Nanobody mutations at an interface with cystatin-B

The target was cystatin-B from Clupeocephala: MQSLVNWRVFISFLVIFYQQNVVEVEMCGGLTEVEQADEAVQKICDAMKPLAEQKTGRNFEVFTAENYKTQVVAGTNYFIKVYVGGNEYVHLRVYEKLPAYGGTLELTDLQHPKTQNDSIEYF

The starting nanobody, numbered sequentially along its chain, was: QLQLVESGGGLVQAGGSMRLSCAASGSILNYVMGWHRQAPGKQRELVAAIRAEYTYYDDSVKGRFTISRDNTKNTVYLQMNSLKVEDTAVYYCARALSWIILENAYWGQGTQVTVSS

All structures and outcomes here came from computed predictions, and no affinity was measured.

The first variant changed the nanobody's R to S at position 51 in CDR2, and S to I at position 98 and I to V at position 101 in CDR3. On the target, R51 had touched V72 and hydrogen-bonded to T76, S98 had hydrogen-bonded to E96, and I101 had rested against helix residues A40 and I44. Predicted affinity decreased sharply. No reliable binding pose emerged, possibly because polar contacts were lost from both loops.

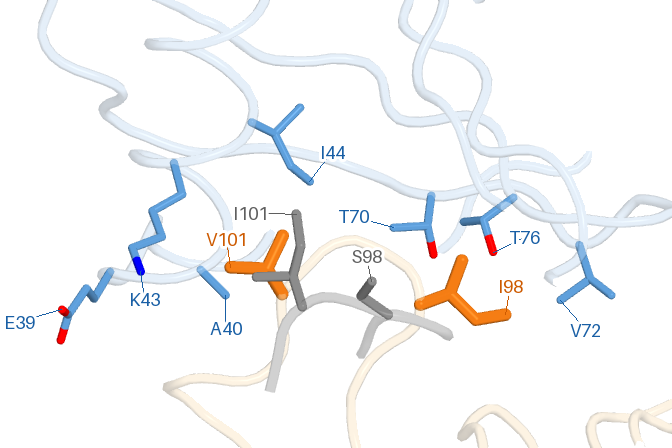
S to I at position 98 and I to V at position 101, overlaid on the earlier pose, with old side chains gray, new ones orange and target residues including A40 and I44 blue. These views use one predicted model apiece and draw its polar contacts as dashes; only those that persist from model to model count as bonds in the text.

The second variant combined R to L at position 51, A to R at position 52 and S to N at position 98. R51 and S98 had supplied the hydrogen bonds just described, while A52 had only grazed target V72. The calculation strongly disfavored the set and could not place it confidently. Leucine's inability to form side-chain hydrogen bonds may have contributed.

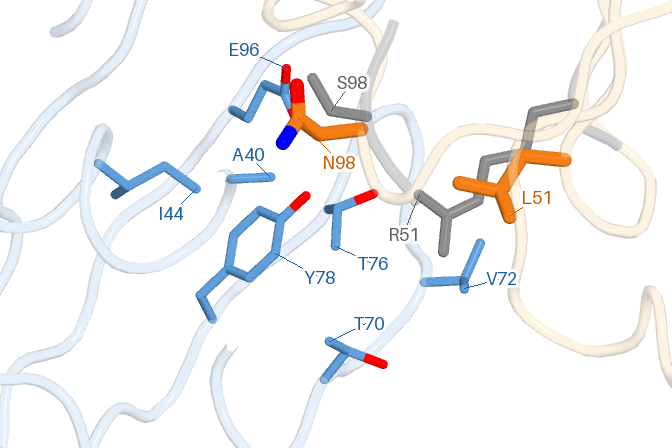
R to L at position 51 and S to N at position 98, with target V72, T76 and E96.

Next came Y to D at position 56, W to M at position 99 and I to H at position 101. Y56 had touched target P99, and I101 the helix. W99 had lain against target G75, E96, L98 and P99, its backbone hydrogen-bonded to E96. The combination was computed to be highly unfavorable, with no dependable pose. Losing the broad tryptophan ring was one plausible cause.

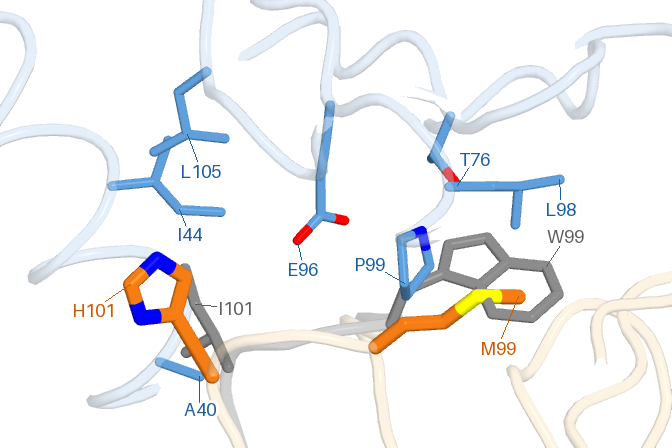
W to M at position 99 and I to H at position 101, with target A40, I44, E96 and P99.

The fourth variant carried S to T at position 98, W to M at position 99 and E to S at position 103. S98 and W99 had both engaged target E96, and E103 had formed a salt bridge with target K43 beside A40 and the like-charged E39. A large decrease in predicted affinity followed. The pose was uncertain, perhaps because aromatic packing and a charge pair disappeared together.

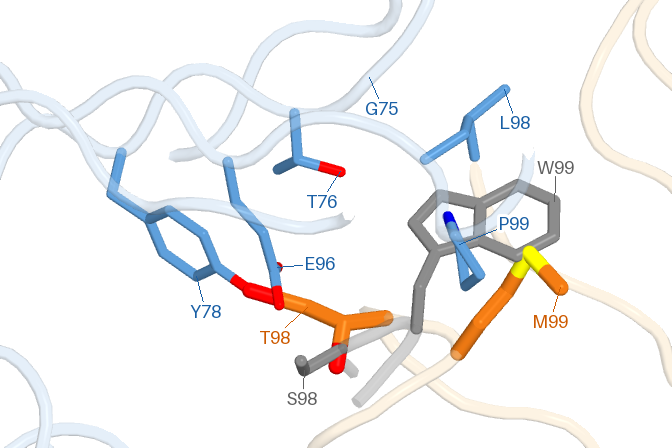
W to M at position 99 and S to T at position 98, with target G75, E96, L98 and P99.

Y to F at position 31, in CDR1, was then combined with R to N at position 51 and I to S at position 100. Y31 had brushed target E35, R51 had reached V72 and T76, and I100 had touched target G103 while bonding to E96 through its backbone. This variant was heavily disfavored by the calculation. Without a trustworthy pose, no contact could be singled out as the cause.

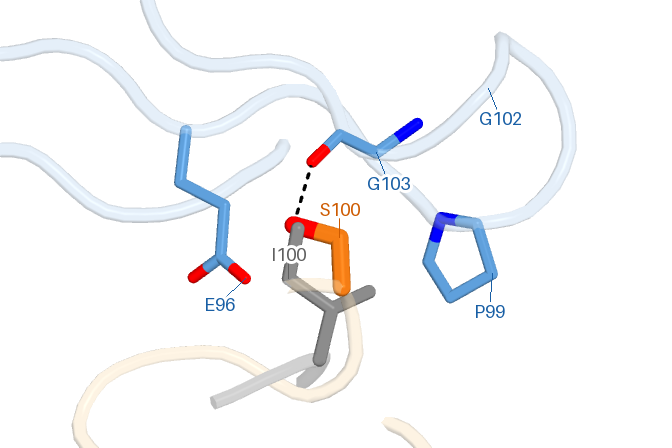
I to S at position 100, with target E96, P99 and G103.

The sixth variant made one mutation, Y to K at position 54, where the CDR2 tyrosine had covered target V72, V73, A74 and L98. Predicted affinity decreased greatly, and the complex could not be modelled with confidence. A flexible, charged lysine was probably a poor substitute for a ring on this nonpolar patch.

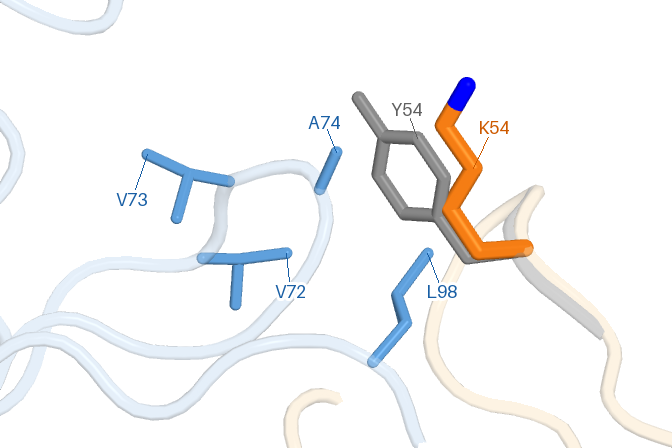
Y to K at position 54, overlaid on the earlier pose, with target V72, V73, A74 and L98.

The seventh variant changed N to S at position 30, I to S at position 100 and E to D at position 103. N30 had scarcely reached target V72, I100 had met E96 and G103, and E103 had paired with K43. These mutations were computed to be unfavorable, so the starting nanobody remained the best design so far. No reliable contacts were available to explain the result.

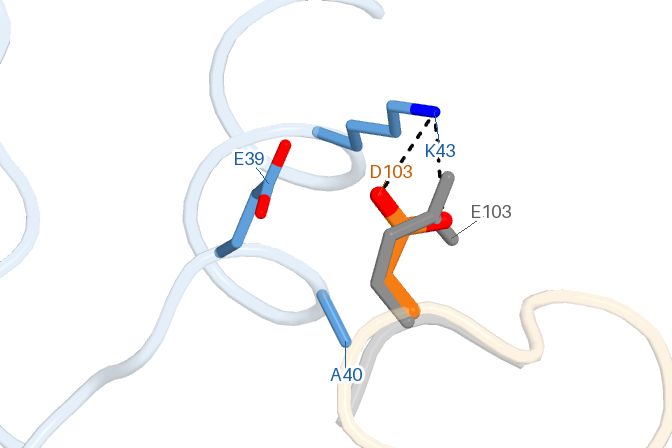
E to D at position 103, with target E39, A40 and K43.

The eighth variant changed L to V at position 97, I to N at position 100 and I to V at position 101, all in CDR3. L97 had touched target strand residues Y68 and Y78, I100 had met E96 and G103, and I101 had met A40 and I44. Predicted affinity increased, making this the best design so far. V97 retained only target Y68, and V101 touched A40 and K43. N100 kept the backbone bond and added hydrogen bonds to target E96 and the K97 backbone, while W99 gained bonds to target T76 and the G75 backbone. This richer polar network may explain the gain, although no mutation was isolated.

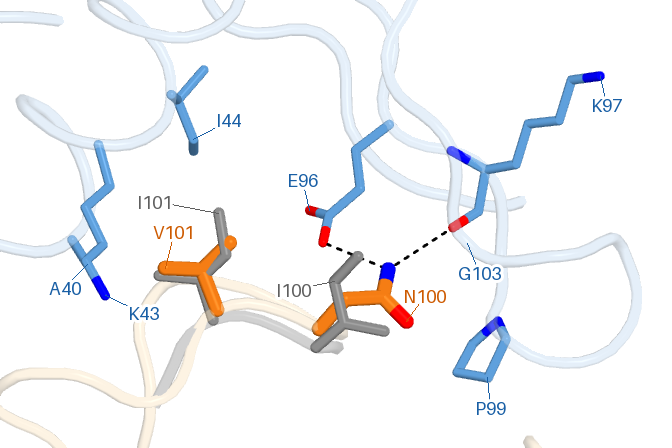
I to N at position 100 and I to V at position 101, with target A40, K43, E96 and K97.

That design then received V to I at position 101, where valine had touched target A40 and K43. The calculation favored the mutation, and it was carried forward with V97 and N100. Isoleucine kept both contacts and also reached target I44, suggesting that its extra carbon filled the space against the helix better.

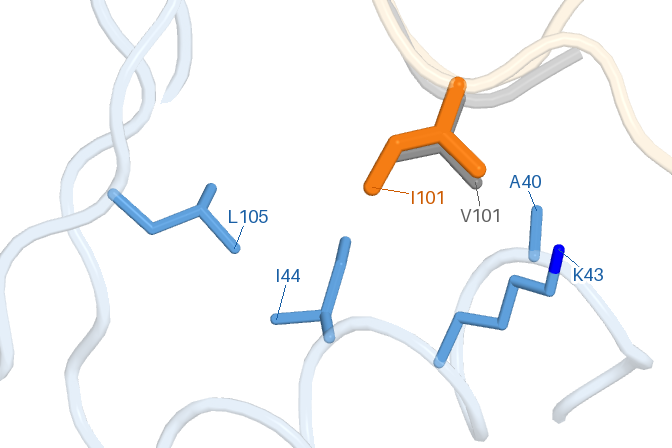
V to I at position 101, with target A40, K43 and I44.

The tenth variant introduced V to L at position 97, N to I at position 100 and L to E at position 102. V97 had touched target Y68, N100 had bonded to E96 and the backbones of K97 and G103, and L102 had lacked a steady partner. Predicted affinity decreased steeply, and no convincing pose was found. Losing the asparagine's hydrogen bonds may have mattered, as may adding a charge to a loop facing several acidic target residues.

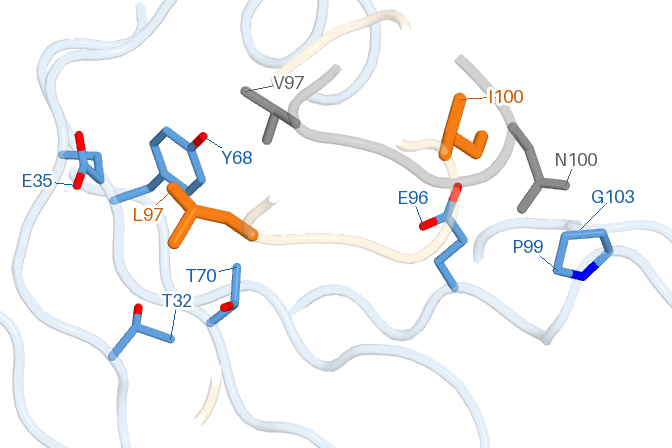
N to I at position 100 and V to L at position 97, with target Y68, E96 and G103.

Y to K at position 54 was next made in the best design so far, whose tyrosine lay on target V72, V73 and A74. It was computed to be very unfavorable. Lysine kept only V72, and the binder's W99 lost its contacts with target G75. The matching outcomes in two backgrounds suggested that the ring's nonpolar coverage was important.

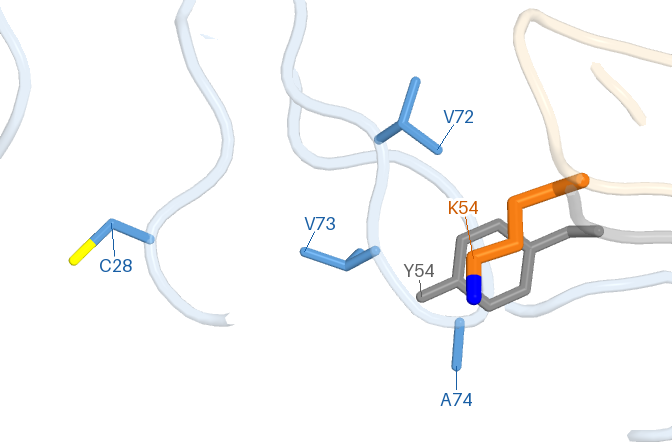
Y to K at position 54, with target V72, V73 and A74.

The twelfth variant brought together R to N at position 51, Y to H at position 56 and S to R at position 98. R51 had bonded to target T70 and T76, Y56 had touched P99 and A100, and S98 had bonded to E96. The calculation strongly disfavored it and left the pose unresolved. Asparagine may have been too short to reach the threonines, or arginine too bulky for the serine's place despite the acidic partner.

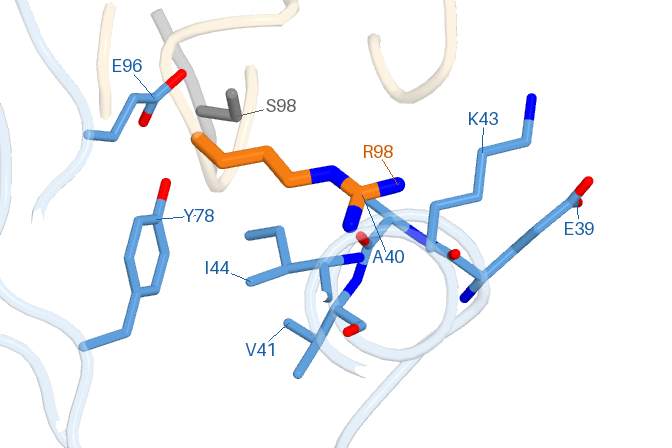
S to R at position 98, overlaid on the earlier pose, with target I44, Y78 and E96.

Another variant changed Y to D at position 56, A to S at position 96 and E to D at position 103. Y56 had rested on target P99 and A100, A96 had made no steady contact, and E103 had touched target E39 and K43. Predicted affinity increased, and all three mutations entered the best design so far. D56 touched target L98, P99 and A100 and hydrogen-bonded to the A100 backbone. S96 still lacked a steady partner, while D103 kept the K43 salt bridge but sat near the like-charged E39. The new bond to the target loop was a plausible source of the gain.

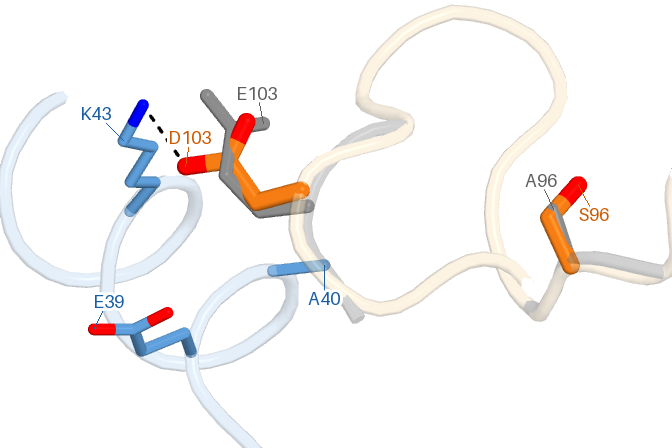
E to D at position 103 and A to S at position 96, with target E39, A40 and K43.

D to Y at position 103 then replaced the aspartate that had paired with target K43. The result was a large decrease in predicted affinity. Tyrosine lay against target A40, K43, I44 and L105, but the pose shifted and the binder's D56 lost its bond to A100. The added packing apparently could not repay the lost salt bridge and the disturbance elsewhere.

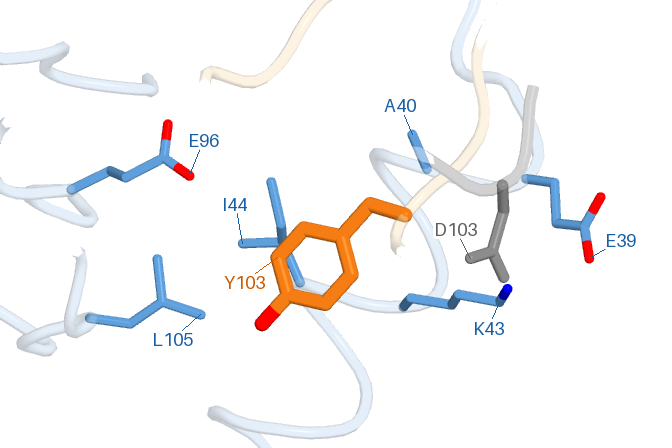
D to Y at position 103, with target A40, K43, I44 and L105.

The fifteenth variant changed only D to Y at position 56, where aspartate had touched target L98, P99 and A100 and bonded to the A100 backbone. The calculation disfavored it. Tyrosine retained P99 and A100 but lost L98 and the hydrogen bond. This isolated a predicted benefit from D56, and suggested that the third variant had suffered from its other mutations.

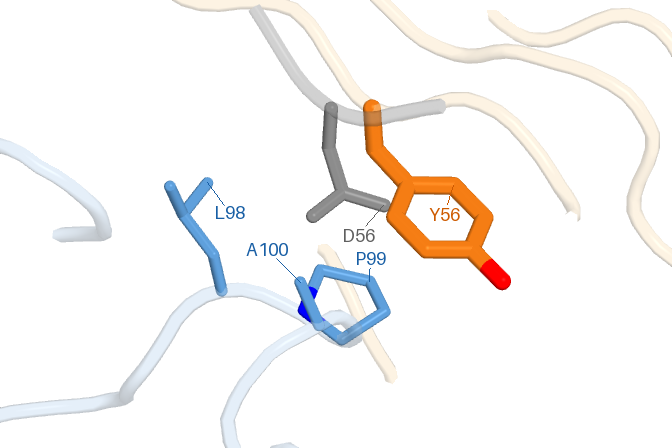
D to Y at position 56, with target L98, P99 and A100.

R to L at position 51, S to A at position 98 and N to K at position 104 were tried together. R51 had engaged target T70, V72 and T76, S98 had bonded to E96, and N104 had touched D38. The set was computed to be highly unfavorable and gave no credible pose. Any attraction between lysine and target D38 was perhaps outweighed by removing the polar groups at positions 51 and 98.

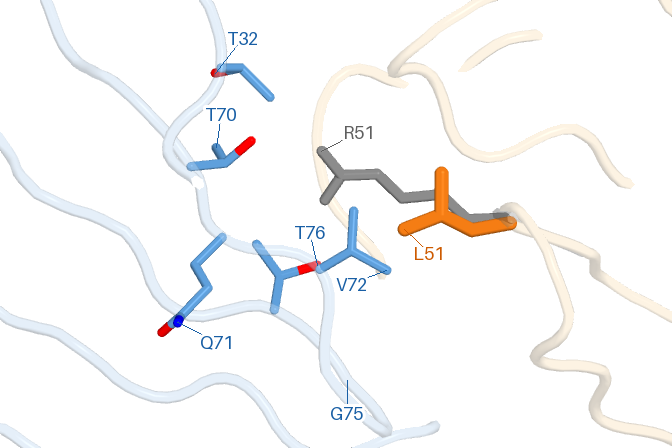
R to L at position 51, overlaid on the earlier pose, with target T70, V72 and T76.

D to V at position 56 replaced the aspartate lying along target L98, P99 and A100. Predicted affinity decreased. Valine touched L98 and P99 but lost A100, although the binder's Y31 gained a hydrogen bond to target E35. As with tyrosine, packing here seemed to be worth less than a bond to the loop's backbone.

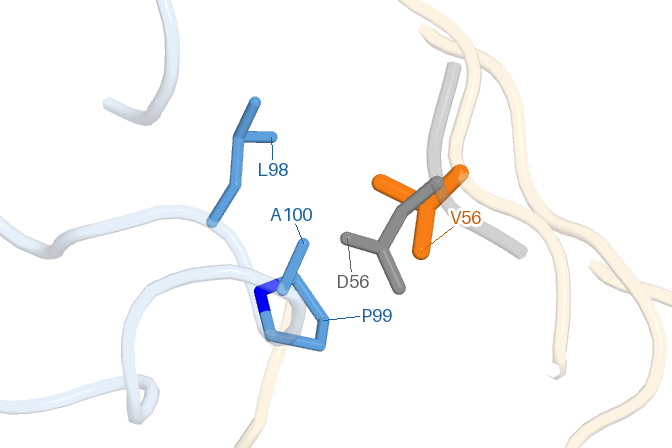
D to V at position 56, with target L98, P99 and A100.

The eighteenth variant combined D to Y at position 56, V to L at position 97 and N to I at position 100. D56 had bonded to target A100, V97 had touched Y68, and N100 had bonded to E96, K97 and G103. It was strongly disfavored by the calculation. L97 regained target Y78, but the side-chain hydrogen bonds from positions 56 and 100 vanished, which probably cost more than the extra packing returned.

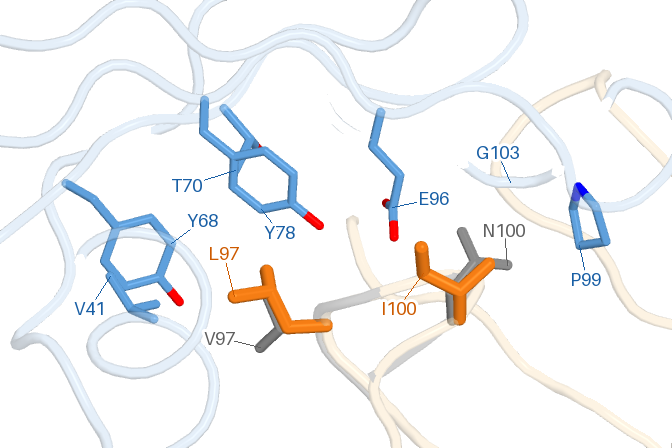
N to I at position 100 and V to L at position 97, with target Y68, Y78, E96 and G103.

The best design overall was the thirteenth variant, with a confidently modelled interface and a large increase in predicted affinity over the start. Its new residues were D56, S96, V97, N100 and D103, giving this sequence: QLQLVESGGGLVQAGGSMRLSCAASGSILNYVMGWHRQAPGKQRELVAAIRAEYTDYDDSVKGRFTISRDNTKNTVYLQMNSLKVEDTAVYYCARSVSWNILDNAYWGQGTQVTVSS

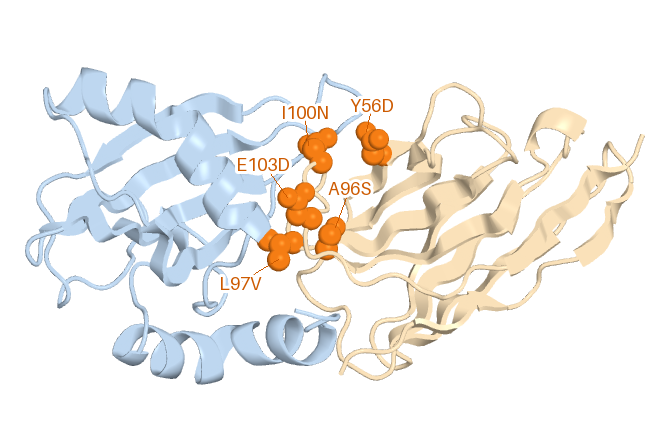
The whole final complex, with the target pale blue, the binder pale orange and side chains that differ from the start as orange spheres.

The predictions favored a binder that combined nonpolar packing with hydrogen bonds to the target's exposed backbone. In CDR2, this meant an aromatic Y54 over target V72 to A74 and a short hydrogen-bond acceptor, D56, at target A100. In CDR3, it meant a hydrophobic I101 long enough to reach target I44 and an acidic residue at position 103 facing K43. Single mutations supported each of these choices, though none compared aspartate with glutamate.

The favored designs also placed a long, polar R51 at target T70 and T76, a small S98 and a polar N100 at target E96, and a broad W99 between the target loops bearing G75 and P99. These positions changed only in combinations, so their individual worth was less certain, as was that of S96 and V97. The calculation argued against lysine at position 54, tyrosine or valine at 56, valine at 101 and tyrosine at 103, and more generally against trading hydrogen bonds or the salt bridge for hydrophobic bulk.